# Side-chain swaps in a minibinder against an Acidilobales peroxiredoxin

The target is a peroxiredoxin from Acidilobales: MAGKVSIFLISPTYEKLLSAAVIAQGAVAEGMEVFIFLSFAQVAFRRGEVERFSKLGKDYEEYRDAAMKYLSQRNVSWHSMLRDAKREGKVRVVACSLVADMLGLKKEDFDPGLVDDIAGVATFLSEAASSDVILYI

The starting binder, which is the first parent: YLIIIFVNVSNPRAVRDVRFILRYKRRLNVDEEQIRRGQEQLEAAARQARRDAAADADARGRRRFIEITLN

Predicted complex (target, then binder):
Amino acid sequence: MAGKVSIFLISPTYEKLLSAAVIAQGAVAEGMEVFIFLSFAQVAFRRGEVERFSKLGKDYEEYRDAAMKYLSQRNVSWHSMLRDAKREGKVRVVACSLVADMLGLKKEDFDPGLVDDIAGVATFLSEAASSDVILYI
Amino acid sequence: YLIIIFVNVSNPRAVRDVRFILRYKRRLNVDEEQIRRGQEQLEAAARQARRDAAADADARGRRRFIEITLN
């Protein structure tokens, strides 16, 4: 049975989104399946916001211009890396239904190439129970 | 800024994944001491899991989790 990585992704900041994408690629490279559950991070997965999202966490905001320049020069983004991981392996991304309801978001509001479904936290718990790596980011 | 990792150290693929994650985080130079301690914790637990499996057939296949917390 292939191993599984489950990620509970909370923070909608670029460095956290990039970390999740890097981790997904690493897991796929090891032949593992990846499940990503989006809490408030789902705001960065909305149509029209995915390619424009550049907000960094408070600890990193002073480095924003340098970081964005570095990533642009290498043609790398959190979303391109995550799309690559989904193409290369089994990566499933699910938005938390409770958070979506709080924010007035529906499935059609999300980028269909990145978000696969909307479901409750019970789905994350089920995935985590069968995972070999569980991350809270 | 908290990251919590639970990893089954009896699974070599999971250990390699977390080793990669910790190397990535260390290259970002965020709280280097916590990352170094996490790396030491991971490798020690993985080594112990291998020793246990080699010494005891019943320990083979047993899932053994550790928690690594990064701030």

All structures and outcomes here are computed predictions, and none has been confirmed by experiment.

1. When Y1L/N11H/F20V is introduced into the parent, predicted binding declines sharply. In the parent, Tyr1 rests on target Lys16, Asn11 hydrogen-bonds to target Asp132, and helix residue Phe20 covers target Val22 and Gly26. The variant cannot be placed reliably on the target, and the loss cannot be assigned to any one swap.

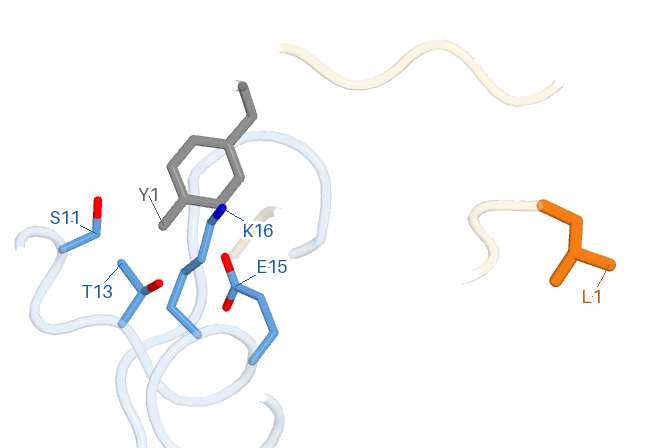
Y1L laid onto the parent's pose near target Glu15 and Lys16, with the old side chain gray, the new one orange and target residues blue. Here and below, any dashes link polar atoms that lie close in one sampled model; a bond that most other predictions lack is treated as absent in the text.

2. Carrying F6Q, the binder forms a much weaker predicted interaction than the parent. Binder Phe6, in the first strand, pairs its backbone with target Ile134 and packs against that residue. Glutamine can make the same backbone bond, so the contacts do not readily explain why this design has no dependable pose.

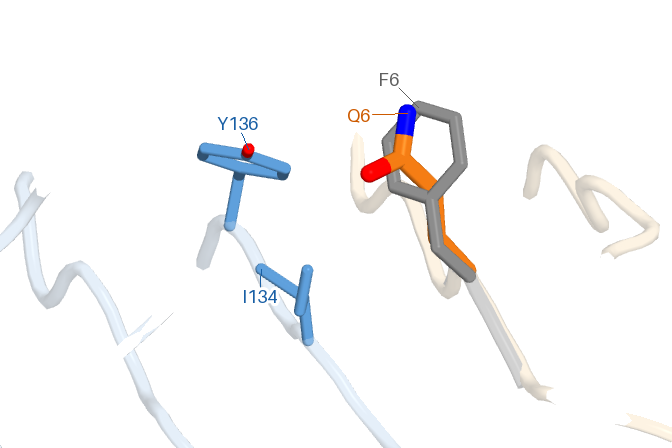
F6Q beside target Ile134 and Tyr136.

3. The I3L/N11R/R63H variant shows greatly reduced predicted binding. Binder Ile3 only grazes the target, but loop residues Asn11 and Arg63 hold target Asp132 through a hydrogen bond and a salt bridge, respectively. Replacing both partners may be the cause, though no reliable pose is available to check.

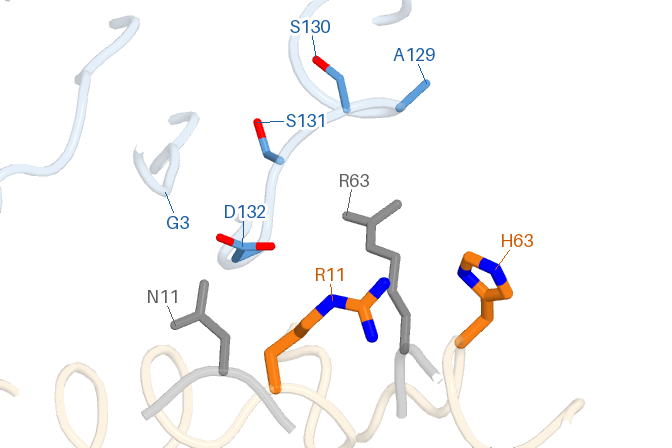
N11R and R63H around target Ser131 and Asp132.

4. When Y24M enters the parent, modelled binding falls steeply. Binder Tyr24 lies on the first helix, against target Ser19 and Val22. Flexible methionine may be a poor substitute for a broad, rigid ring on this helical surface, although its own placement is unresolved.

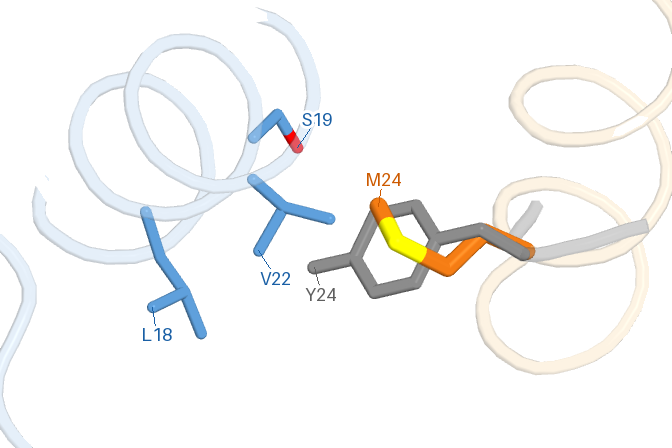
Y24M facing target Leu18, Ser19 and Val22.

5. With R13L, the predicted interaction is far weaker than the parent's. Binder Arg13, early in the first helix, leans on target Met32. Leucine suits a methionine neighbour in principle, yet no convincing complex emerges, suggesting that arginine's reach or polar tip matters.

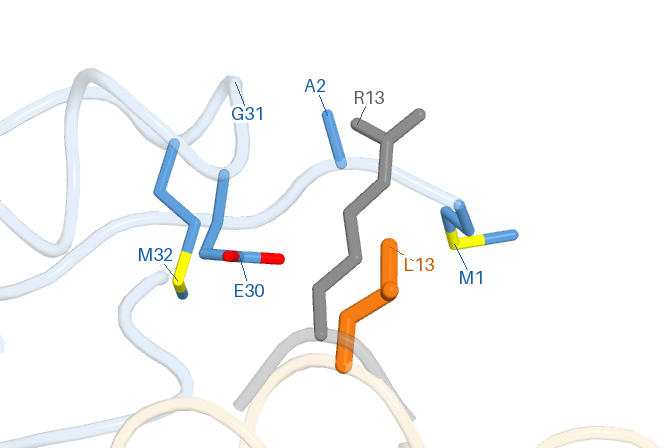
R13L near target Ala2, Glu30 and Met32.

6. The Y24V variant shows reduced predicted binding. Valine is short and branches next to the backbone, so it probably cannot cover target Ser19 and Val22 as binder Tyr24 does. The pose is uncertain, but as with methionine, hydrophobicity alone seems insufficient.

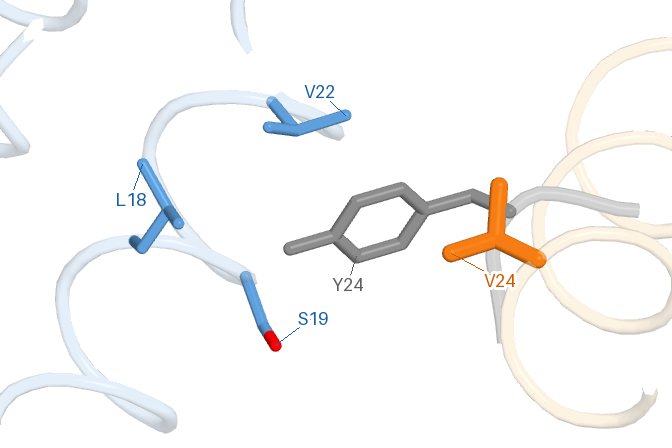
Y24V facing target Leu18, Ser19 and Val22.

7. When F6V/R16E/Y24I is introduced, computed binding declines sharply. Binder Arg16 forms a salt bridge with target Glu30, which a glutamate would be expected to repel. The binder also gives up the rings lying against target Ile134 and Val22. Without a trustworthy pose or separate swaps, these costs cannot be untangled.

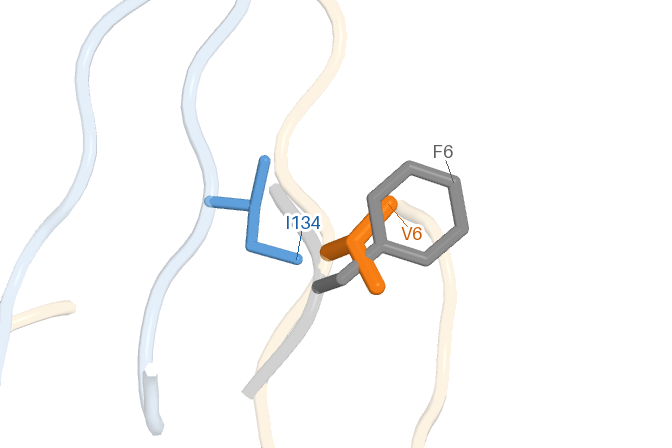
F6V beside target Ile134.

8. Carrying L2P/I5V/Y24Q, the binder is predicted to bind more weakly than the parent. Its Pro2 stays peripheral, and its Val5 keeps isoleucine's contact with target Leu135. Binder Gln24 touches target Val22 but loses Ser19, consistent with a preference for tyrosine there. Packing on target Lys16 also shifts from binder Tyr1 to Ile3, so the cause remains open.

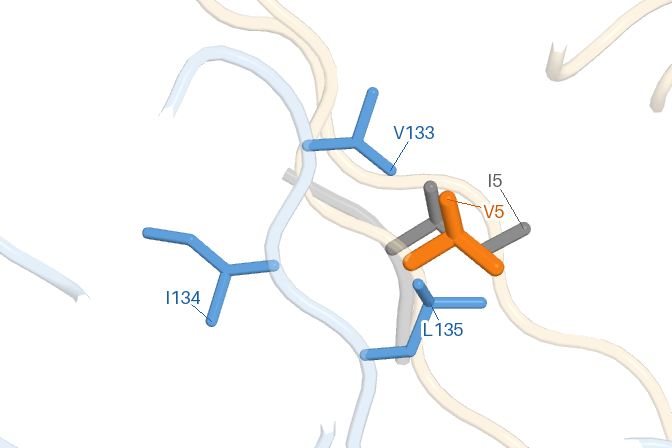
I5V alongside target Val133, Ile134 and Leu135.

9. The I4W variant shows much poorer predicted binding. Binder Ile4 both packs against target Tyr136 and shares a backbone hydrogen bond with it. Tryptophan yields no settled pose, perhaps because its bulk prevents the two strands from meeting closely.

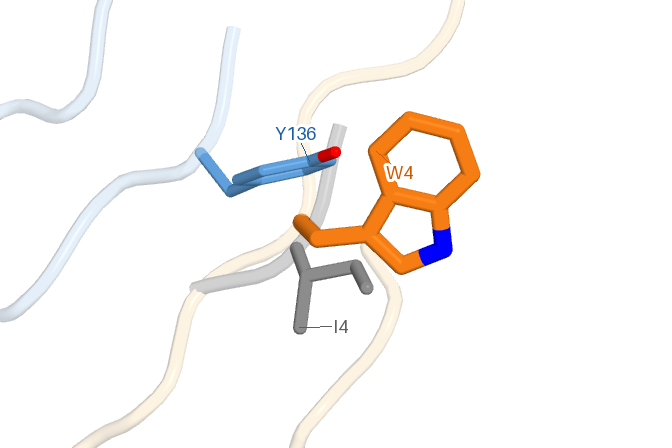
I4W beside target Tyr136.

10. When F6P/D17F/F20L enters the parent, predicted binding drops heavily. Proline lacks an amide hydrogen and fits strands poorly, so it plausibly disrupts pairing with target Ile134. The other swaps alter helix positions that meet target Ala27, Val22 and Gly26. With the complex unresolved, any of them could contribute.

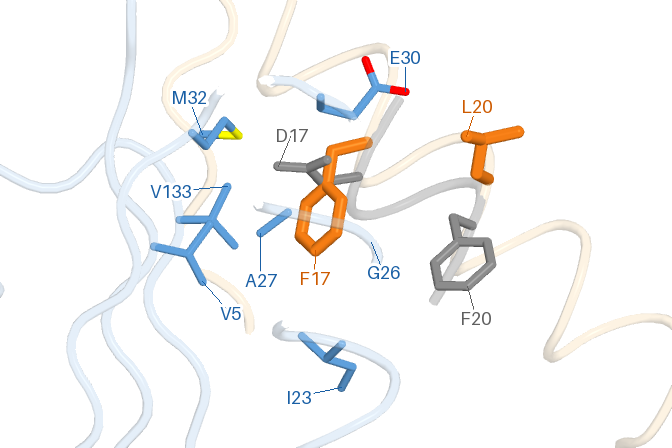
D17F and F20L opposite target Ile23, Gly26 and Ala27.

11. With R13P, the modelled interaction is far weaker than the parent's. The swap removes the arginine that lies against target Met32, and the binder has no clear placement. Proline may disturb the helix, but the similar result with leucine points to the loss of arginine itself. The starting binder is still the parent.

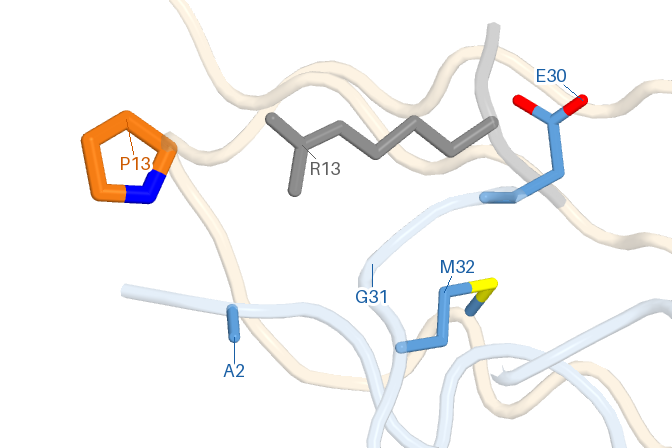
R13P laid onto the parent's pose near target Glu30 and Met32.

12. The K25F variant shows greatly improved predicted binding and becomes the parent. Binder Lys25, on the first helix, hydrogen-bonds to target Ser19, whereas Phe25 packs against both Ser19 and Ile23. Binder Tyr24 now supplies a hydrogen bond to that serine, and binder Ile3 settles against target Ile137. A ring probably suits this partly nonpolar patch because it covers the surface without burying a charge.

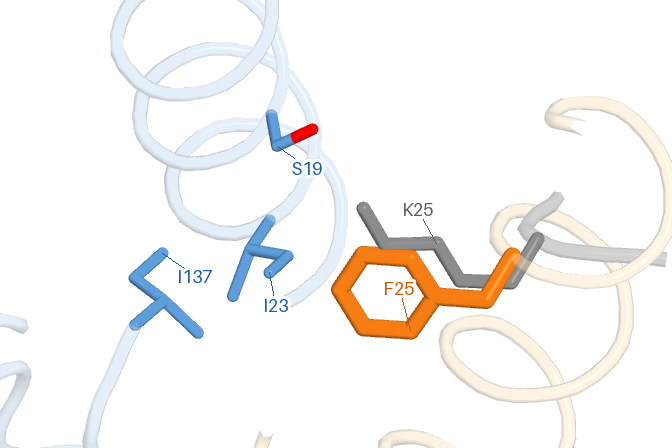
K25F with target Ser19, Ile23 and Ile137.

13. When F6R is introduced into this parent, predicted binding holds about steady, and the swap is not kept. Binder Arg6 retains the backbone bond and packing with target Ile134 while losing phenylalanine's contact with target Tyr136. In this background, the ring appears dispensable as long as the strands still pair.

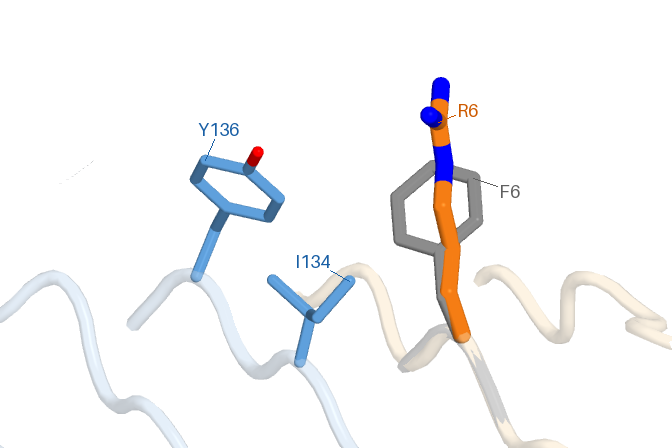
F6R beside target Ile134 and Tyr136.

14. Carrying A14F/F20M/R27V, the binder forms a much weaker predicted interaction. Its Phe14 keeps alanine's contact with target Asp132 and also reaches target Gly3 and Met32, but binder Asn11 loses its hold on that aspartate, possibly through crowding. Binder Met20 abandons the packing on target Val22 and Gly26, while binder position 27 makes no lasting contact either way. The added contacts evidently do not offset the costs.

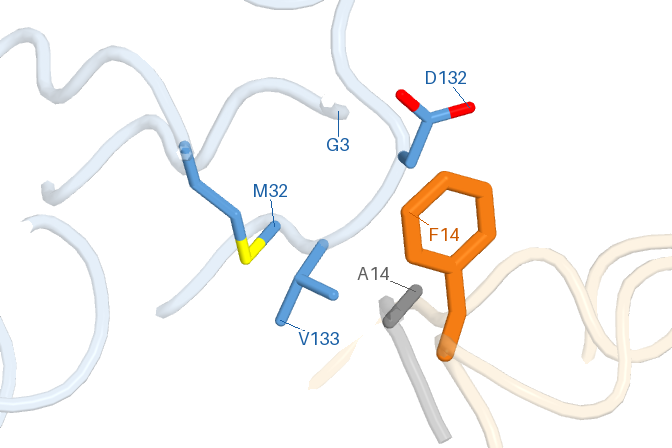
A14F among target Gly3, Met32 and Asp132.

15. The F6R/R16H/R63Q variant shows greatly reduced modelled binding. Binder His16 trades the salt bridge with target Glu30 for a hydrogen bond, and binder Gln63 loses arginine's bonds to the backbone of target Ala129 and Ser131. Binder Asp17 also leaves target Ala27 and approaches the like-charged Glu30. Since F6R alone changes little, losing one or both arginines is the likelier cause.

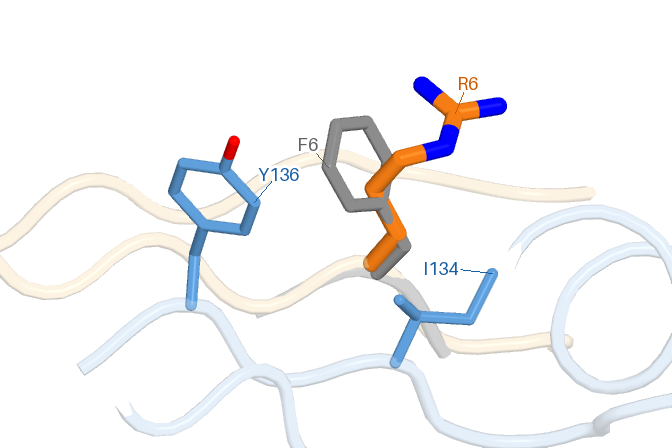
F6R next to target Ile134 and Tyr136.

16. When D17L enters the parent, predicted binding improves, and the swap is carried forward. Binder Asp17 hydrogen-bonds to the backbone of target Ala27 and touches target Met32, while Leu17 lies over target Gly26 and Ala27. These small residues leave room for a nonpolar side chain, and removing a negative charge near target Glu30 probably helps too. The gain comes even though binder Phe25 slips off target Ile23.

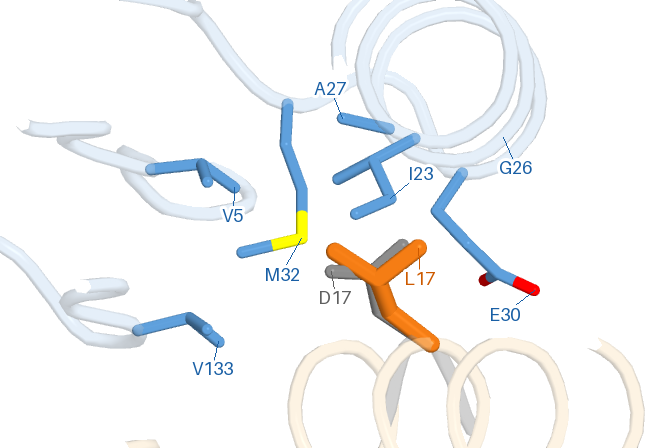
D17L opposite target Gly26, Ala27 and Glu30.

17. With L2Y/L17K/R63L, the computed interaction is far weaker than the parent's. Binder Tyr2 gains a backbone hydrogen bond to target Lys16. Binder Lys17 keeps leucine's contacts and adds target Met32, but brings a charge to a largely nonpolar patch. Binder Leu63 cannot reproduce arginine's bonds to target Ala129 and Ser131. Either of these last two changes could explain the decline.

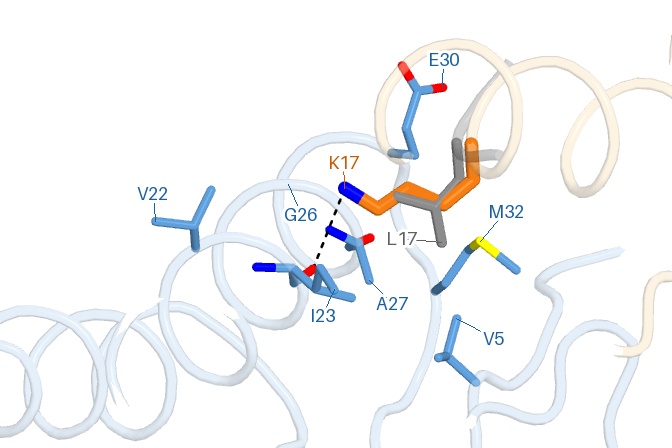
L17K opposite target Gly26, Ala27 and Met32.

18. The Y1G/F6Q/N29G variant shows improved predicted binding and becomes the parent. Binder Gly1 gives up tyrosine's packing on target Lys16, binder Gln6 keeps the pairing with target Ile134, and binder loop position 29 has no regular partner before or after. Binder Phe25 gains packing on target Ser19 and Ile23, and binder Tyr24 bonds to that serine's backbone. The helix may therefore sit better, though no single swap can be credited. F6Q is very costly alone in the starting binder, so its effect seems to depend on the surrounding sequence.

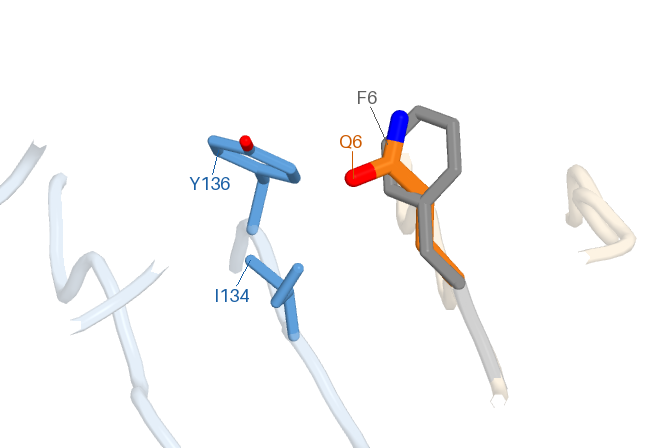
F6Q next to target Ile134 and Tyr136.

19. When V7A/A14G/F25N is introduced, predicted binding declines sharply, and the parent is retained. Binder Val7 only brushes the target, but binder Ala14 rests on target Asp132, and glycine may loosen its helix. Asparagine removes the ring covering target Ser19 and Ile23. That loss is a likely contributor given design 12, although the variant gives no reliable pose.

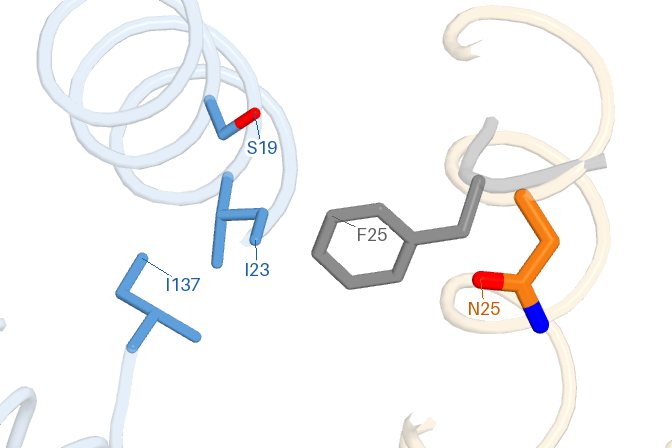
F25N laid onto the parent's pose near target Ser19, Ile23 and Ile137.

Design 18 is the best overall, carrying Y1G/F6Q/D17L/K25F/N29G, with a confidently modelled interface and far better predicted binding than the start: GLIIIQVNVSNPRAVRLVRFILRYFRRLGVDEEQIRRGQEQLEAAARQARRDAAADADARGRRRFIEITLN

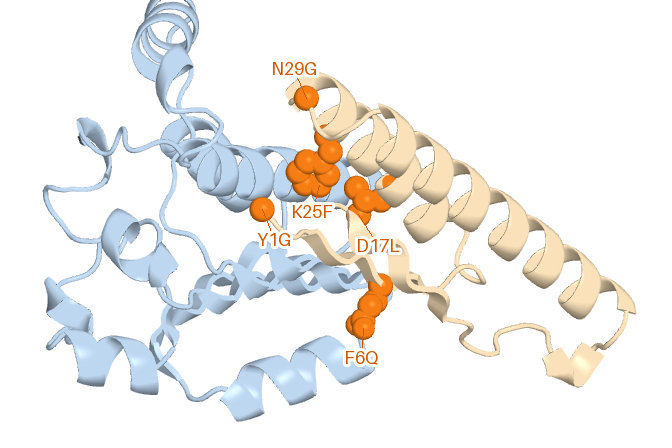
The final complex, with the target pale blue, the binder pale orange and side chains that differ from the start as orange spheres.

The predictions favor a binder that pairs a strand with the target's strand and lays a helix along the target's helix. Binder positions 4, 6 and 8 make backbone bonds to target Tyr136, Ile134 and Asp132, supported by isoleucines at binder positions 3 to 5. Position 6 accepts arginine or glutamine in designs that carry Phe25.

On the binder helix, the clearest predicted gains come from replacing charged side chains with nonpolar ones: Phe25 against target Ser19 and Ile23, and Leu17 over target Gly26 and Ala27. Single swaps also support keeping binder Tyr24 and Arg13. Combined swaps suggest, less directly, keeping binder Phe20 on target Val22, a small Ala14, and a polar rim in which binder Asn11 meets target Asp132, binder Arg16 meets target Glu30, and binder Arg63 reaches the target backbone at Ala129 and Ser131.

The predictions disfavor tryptophan at binder position 4 and loss of the ring at 24. With less certainty, they also disfavor proline in the paired strand, bulk at 14, and any charge returned to 17.